Q: What is the target?

A: It is a nuclear transport factor 2 family protein from Xanthomonadaceae, possibly just one domain of it.

Q: The target sequence is: MRTALRSLAFAAALLAVPAAMAQTSDRDAVDRIMQTFLAAYPTADGAAVSQVFHKDGVMIGYSPARGSALLQRTGQELAEGFNGTPAANEDKRKRTYEIVDIAENLAAVRVNLDYPGWRGVDYIVLLKTDGQWQMISKTWTGVLTSNTP

The starting design, a 69-residue minibinder, is: MTDEEIAEKAARLYLQSSEEFKEFVLNTEIPEKVLELVKEIAKRETPEIKFMLLDGVKYLRELIEEKKQ

A model of the two together, with the target as the first chain:
């Protein structure tokens, strides 16, 4: 019986988060979202992407051969692009990220993409609504590079 | 060039430059199978590259149709 009371007191203490720790909590939440997103690549896990990328969000890039034309996909289409088949050289693809800024309910993240023969950058925007952070946009560019020896 | 070689070159040139890609398409006879081969290349890419290559298939088809006029 005394063990249950200690469990309740422990849970109550965890709910009393001060405002400064709520800002730290926002950074932790954005980090977890980015880790979930990047962890989707090794297995092309579209379900994991759907957990963190808003279905009505946008993925915007350019058409290299069409000049100024933009490519646009929804977050749902992005998640569907993670089709369970990773790239043949996925184990050689590297991705790192840095949180550029968190301003109120808005966050920006840069992802560096370093693949054999291709180098790219994502800029990702996240929005917090109803207490939950989600990715709402991903804009990217990249260039072909020399093949590694 | 085999159909596979044409598809691989088209995919690479699309990702590099509009000028070289368009030049290649206009100066090469491109069988319909090549469009399907580029789609197969795209299926095995991450979305950043996949979506660019799928747009490349659409543009390739557009340029081939323009050549017929």

Where does it sit?

A: Its site spans target helices bearing Y41 and L78, strands bearing M59, R73, R93, W140 and L144, and loops including Y62 to G67. All structures and binding effects here are computed, from how a structure prediction model rates the interface, and none is measured. Mutations are always in the binder, and each mutant is built on and compared with the template, the best design so far.

Q: The first mutant combines M52→V and D55→Q in helix 4. M52 touches target P64, L71 and W140, while D55 contacts L71, hydrogen-bonds to S63 and forms a salt bridge with R66. What happens?

A: It scores far below the template, and the model cannot place it reliably. Either the lost bulk or the lost negative charge could be responsible.

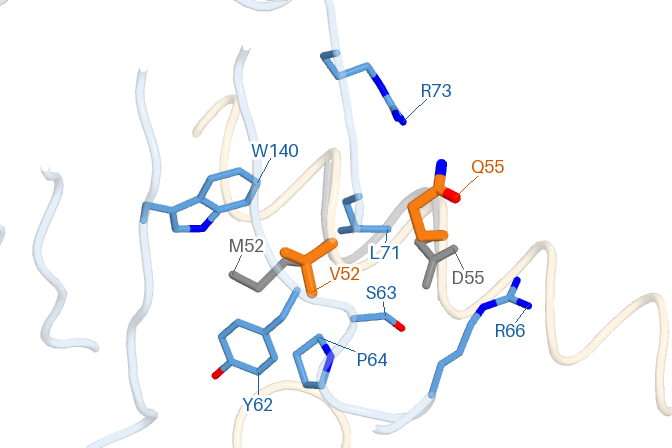
M52→V and D55→Q on the template's pose near target P64, R66, L71 and W140, with old side chains gray, new ones orange and target residues blue. Only one of the repeated predictions is pictured each time, with dashes for its possible hydrogen bonds; only those that persist from model to model count as bonds in the text.

Q: What about M52→V alone, shortening the side chain that reaches target P64, L71 and W140?

A: It scores about level with the template, which stays. Valine touches only L71, so methionine's reach seems dispensable. That points to D55→Q, or the combination, as the previous mutant's problem.

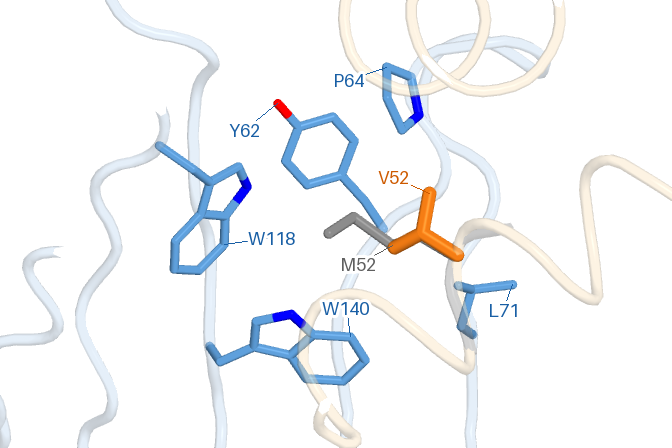
M52→V near target P64, L71 and W140.

Q: Next are S18→A in helix 2 and K50→R in helix 4. S18 rests against target A65, and K50 against G81.

A: This mutant is predicted to bind better and becomes the template. A18 stays against A65, and R50 hydrogen-bonds to the backbone of G81. Elsewhere, binder R44 gains a backbone hydrogen bond with target A88, while K43 loses one with N83. Arginine's guanidinium suits an exposed backbone carbonyl, though neither mutation can take the credit alone.

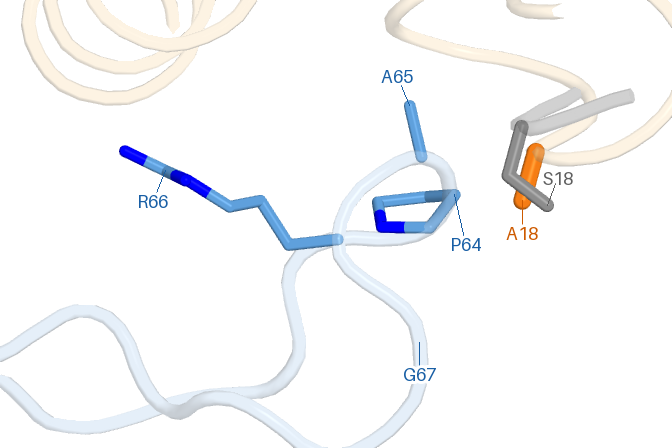
S18→A beside target P64, A65 and R66.

Q: Now take A18→D, at the contact with target A65, and E45→D, in the binder loop where glutamate forms a salt bridge with target R93.

A: Predicted binding is far worse, with no dependable pose. D18 may crowd a charge against the target loop, or D45 may be too short to reach R93.

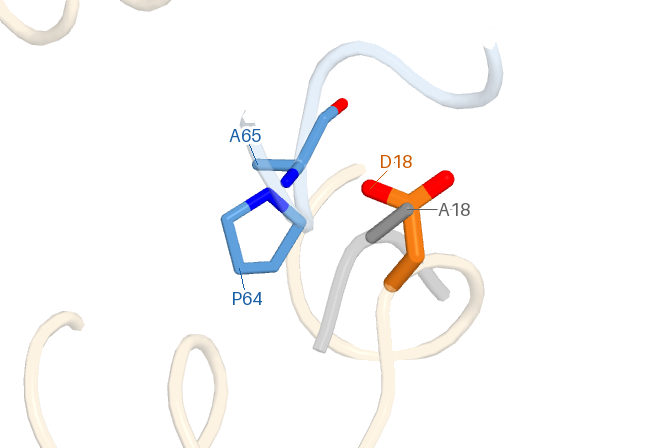
A18→D on the template's pose, beside target P64 and A65.

Q: How about Y14→W with P47→V? Y14, in helix 1, hydrogen-bonds to target S63 and touches A65 and R66. P47, at the start of helix 4, meets G81 and F82.

A: The pair scores far below the template. W14 keeps A65 and R66 but loses the hydrogen bond, and V47 keeps proline's neighbors. Such modest contact changes hardly explain the drop. Tryptophan may be too bulky, or the helix may depend on proline's rigidity.

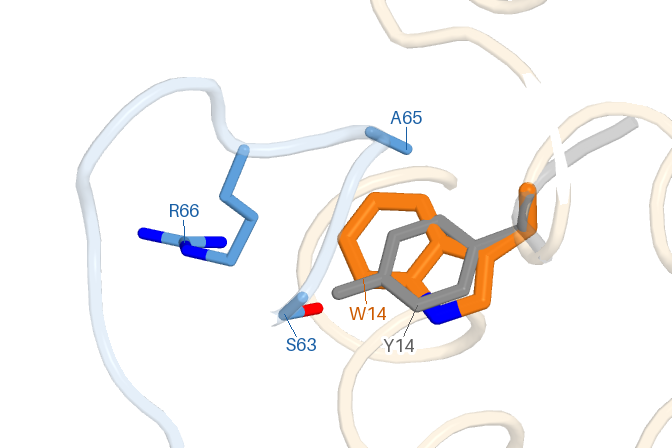
Y14→W near target S63, A65 and R66.

Q: L15, in helix 1, lies against target L144. What does L15→D do?

A: It is predicted to bind far worse, and its placement becomes uncertain. A carboxylate beside leucine would give up water without finding a polar partner, which probably accounts for this.

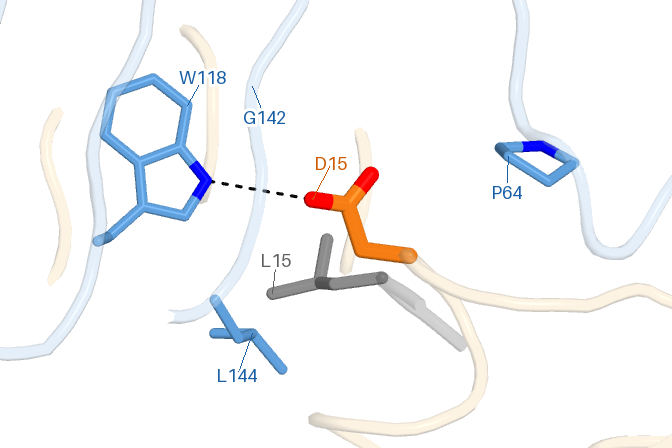
L15→D near target W118 and L144.

Q: Another mutant pairs Y14→L with L15→M. Y14 has its hydrogen bond to target S63 and contacts with A65 and R66, and L15 touches L144.

A: It scores above the template and replaces it. L14 gives up S63 and R66 but stays against A65, with a backbone-to-backbone hydrogen bond to it. M15 reaches W118 as well as L144, and binder A18 gains a backbone hydrogen bond with target P64. A closer fit to the loop and wider hydrophobic coverage may both contribute.

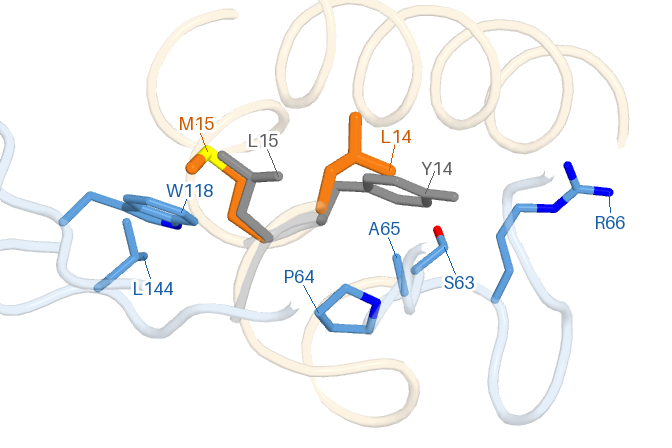
Y14→L and L15→M among target P64, A65, W118 and L144.

Q: What if E45→L replaces the loop glutamate that pairs with target R93?

A: The mutant falls far below the template, without a trustworthy pose. Leucine cannot balance arginine's charge, so the salt bridge appears important. The earlier aspartate result would fit a need for reach as well.

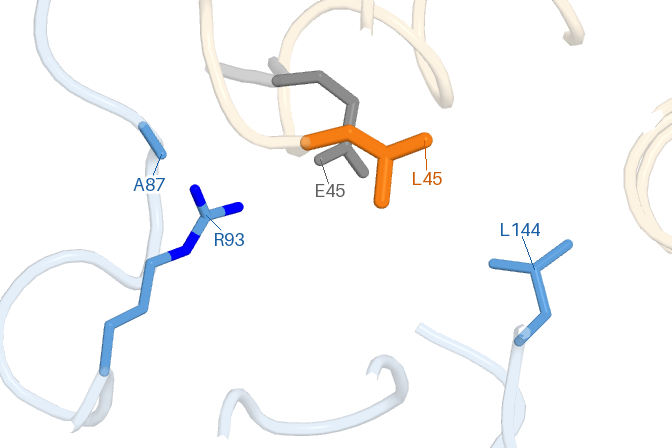
E45→L near target A87 and R93.

Q: E48, in helix 4, hydrogen-bonds to target Y41, forms a salt bridge with K138 and touches M59, L78 and W140. How does E48→V fare?

A: It is predicted to bind worse. Valine retains M59 and W140 but loses the polar bonds, and binder D55 loses the salt bridge it has in this template with target R73. The pocket looks largely hydrophobic, yet its lysine and tyrosine seem to call for a carboxylate.

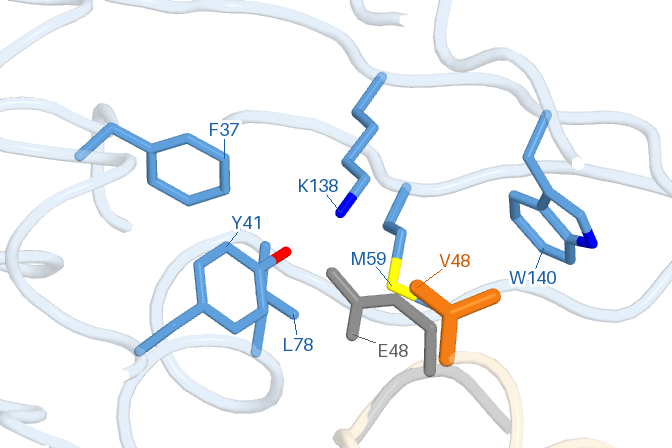
E48→V among target Y41, M59, K138 and W140.

Q: Consider F51→Y and D55→M, both in helix 4. F51 nestles among target M59, L71, R73 and L78, and D55 pairs with R73.

A: Together they score far below the template, and no pose is convincing. Tyrosine adds a hydroxyl to a mostly nonpolar patch, and methionine removes the charge facing R73. Either could be costly.

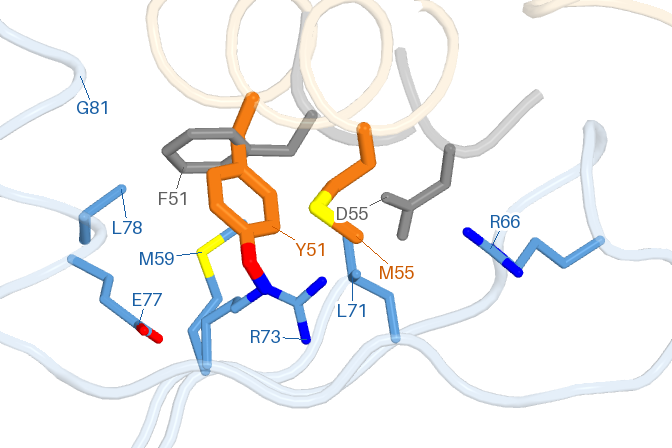
F51→Y and D55→M near target M59, L71, R73 and L78.

Q: And D55→Q by itself, at that salt bridge with target R73?

A: Binding is predicted to be far worse. Q55 touches L71 but loses the salt bridge, and a new one between binder E62 and target R66 does not compensate. A neutral amide apparently cannot replace the charge, which may also explain both earlier double mutants that changed D55.

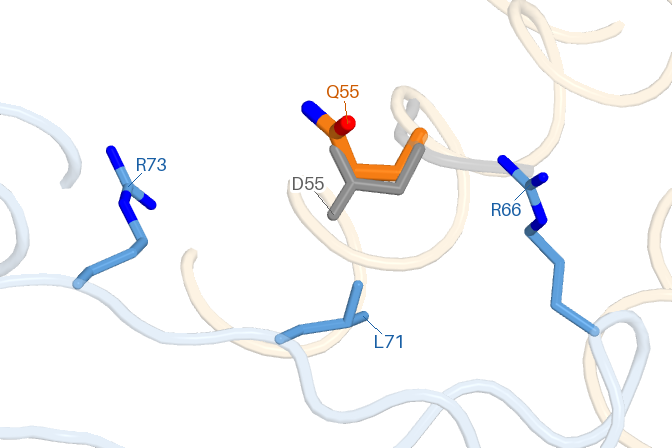
D55→Q near target R66, L71 and R73.

Q: What does E48→I do where glutamate bonds to target Y41 and K138, amid M59, L78 and W140?

A: It scores far below the template. Isoleucine touches M59, K138 and W140 without making the polar bonds, and the D55 bridge to target R73 again disappears. As with valine, hydrophobic contact seems a poor substitute, although the contacts do not show why this drop is larger.

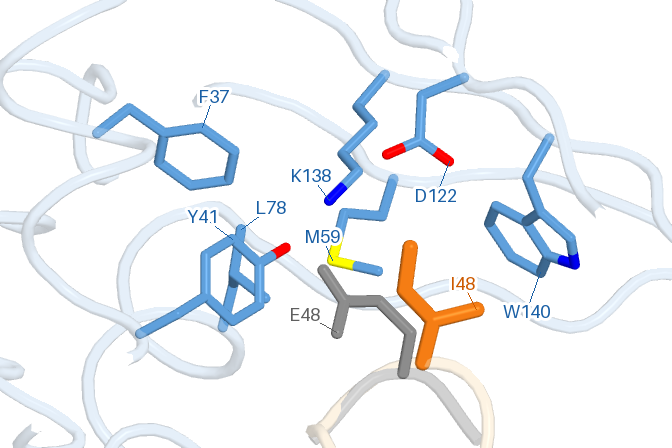
E48→I among target Y41, M59, K138 and W140.

Q: In helix 1, R12 touches target L144, and M15 touches W118 and L144. What follows from R12→L with M15→D?

A: This mutant is predicted to bind far worse. L12 contacts L144 and N147. D15 meets V143 and L144, hydrogen-bonding to the latter's backbone, but loses W118. Since aspartate alone at position 15 was also costly, it is the likelier cause, though L12 may contribute.

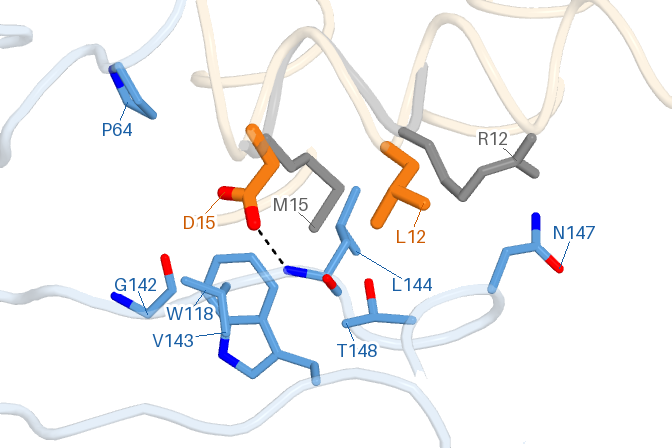
R12→L and M15→D near target W118, V143, L144 and N147.

Q: Also in helix 1 are L14→V and Q16→D. L14 has side-chain contact and a backbone hydrogen bond with target A65, and Q16 touches L144.

A: Predicted binding is essentially unchanged, so the template stays. V14 keeps only the backbone bond, and D16 still touches L144. Both positions seem tolerant, unless their effects cancel. Binder D55 also loses its bridge to target R73 while E62 gains one to R66, so that particular D55 pairing is not always needed.

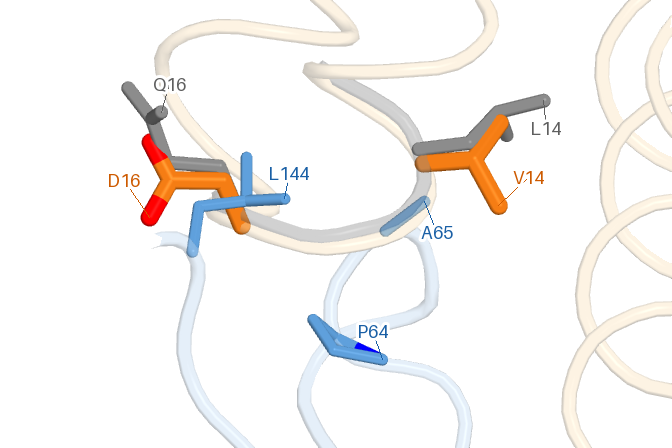
L14→V and Q16→D near target P64, A65 and L144.

Q: What about Q16→K alone, at the same contact with target L144?

A: It scores above the template and is carried forward. Lysine touches L144 just as glutamine does, and nothing else shifts, so the contacts leave the gain unexplained.

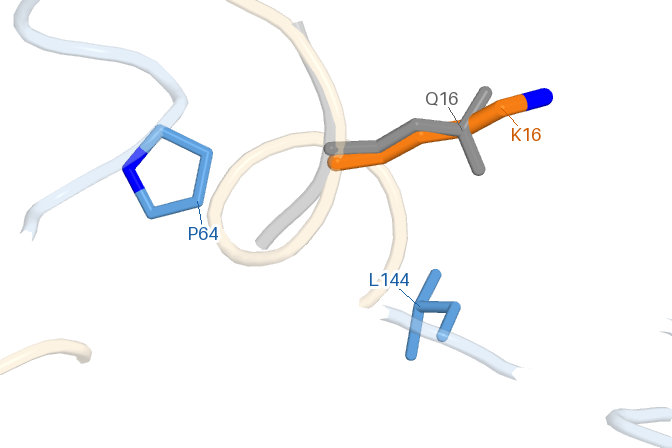
Q16→K near target P64 and L144.

Q: P47 begins helix 4 against target G81 and F82. How does P47→L compare?

A: Its predicted binding is far worse. Leucine reaches further, touching Y41, M59, L78, F82 and K138. However, neighboring binder T46 loses contact with target Y41, R93 and Y115, and binder E48 ends up near the like charge of target D122. The larger side chain seems to unseat its neighbors. Losing proline's rigidity could also matter, here and in the valine mutant.

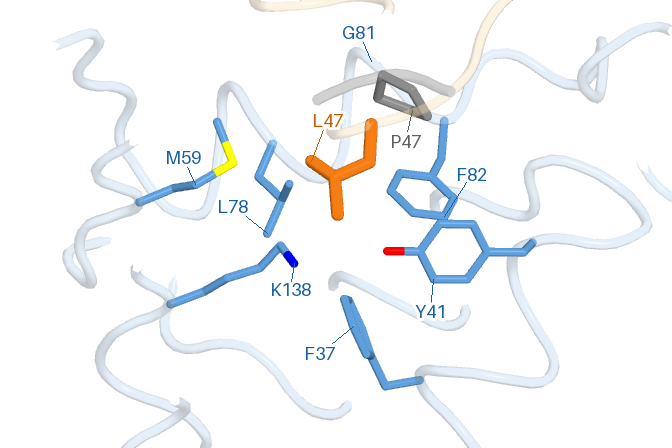
P47→L among target Y41, M59, L78, F82 and K138.

Q: R50, in helix 4, hydrogen-bonds to the backbone of target G81. What is the effect of R50→Y?

A: The mutant scores far below the template. Tyrosine touches G81 without the hydrogen bond, and binder T46 slips away from target R93 and Y115. A rigid ring probably fits here less well than a long, flexible hydrogen-bond donor.

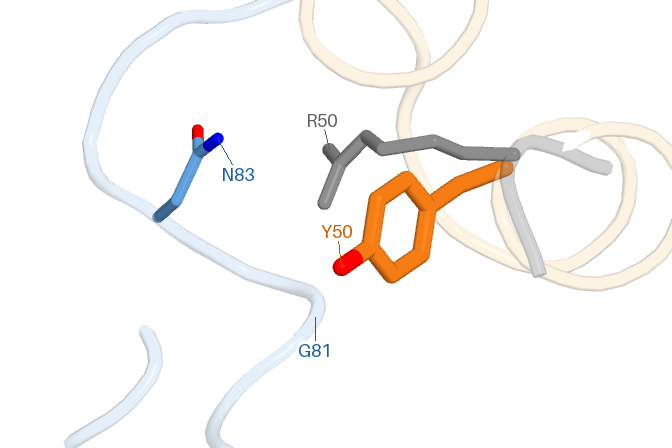
R50→Y near target G81 and N83.

Q: Suppose E45→D accompanies R50→Y, changing both the salt bridge to target R93 and the hydrogen bond to G81.

A: That mutant is predicted to bind far worse, and the model settles on no reliable arrangement. R50→Y is already damaging alone, so this does not establish what the shorter acid costs.

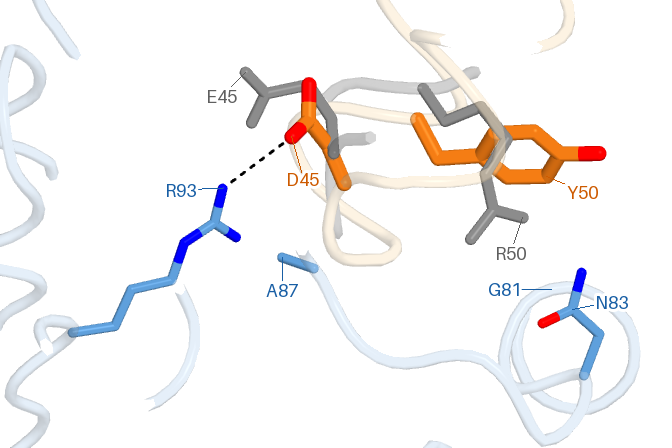
E45→D and R50→Y near target G81, N83 and R93.

Q: Which design is best overall?

A: The one carrying Y14→L, L15→M, Q16→K, S18→A and K50→R. It scores far above the starting design, with a confidently predicted interface.

Its sequence is: MTDEEIAEKAARLLMKSAEEFKEFVLNTEIPEKVLELVKEIAKRETPEIRFMLLDGVKYLRELIEEKKQ

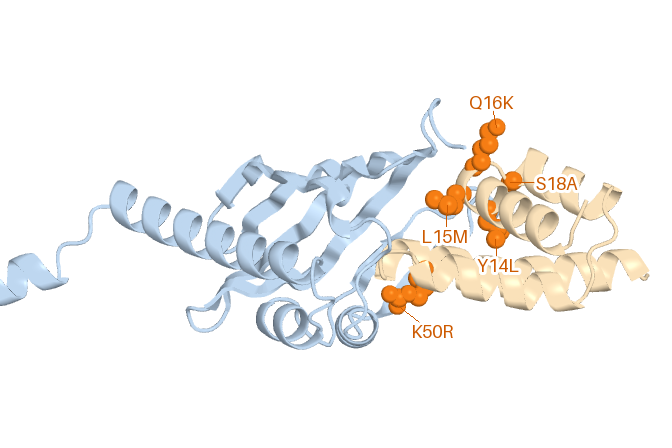
The final complex, with the target pale blue, the binder pale orange and side chains that differ from the start as orange spheres.

Q: So what does this target want from a binder?

A: The predictions favor acids facing its basic residues: binder E45 at target R93, E48 at K138 and Y41, and D55 at R66 and R73. Around them, the favored design has compact P47 against target G81 and F82, R50 bonding to the backbone of G81, and F51 against M59, L71 and L78.

Further along the site, they favor a hydrophobic residue at binder position 15, such as methionine reaching target W118 and L144. A modest aliphatic residue at 14 and alanine at 18 appear to suit the loop at P64 and A65, though neither is tested alone. Lysine is preferred at 16, and 52 tolerates valine.

The changes to avoid, by these predictions, are neutralizing those acids, or putting aspartate at 15, leucine at 47 or tyrosine at 50. W14, D18, D45, V47 and Y51 are suspect, but appear only alongside other mutations.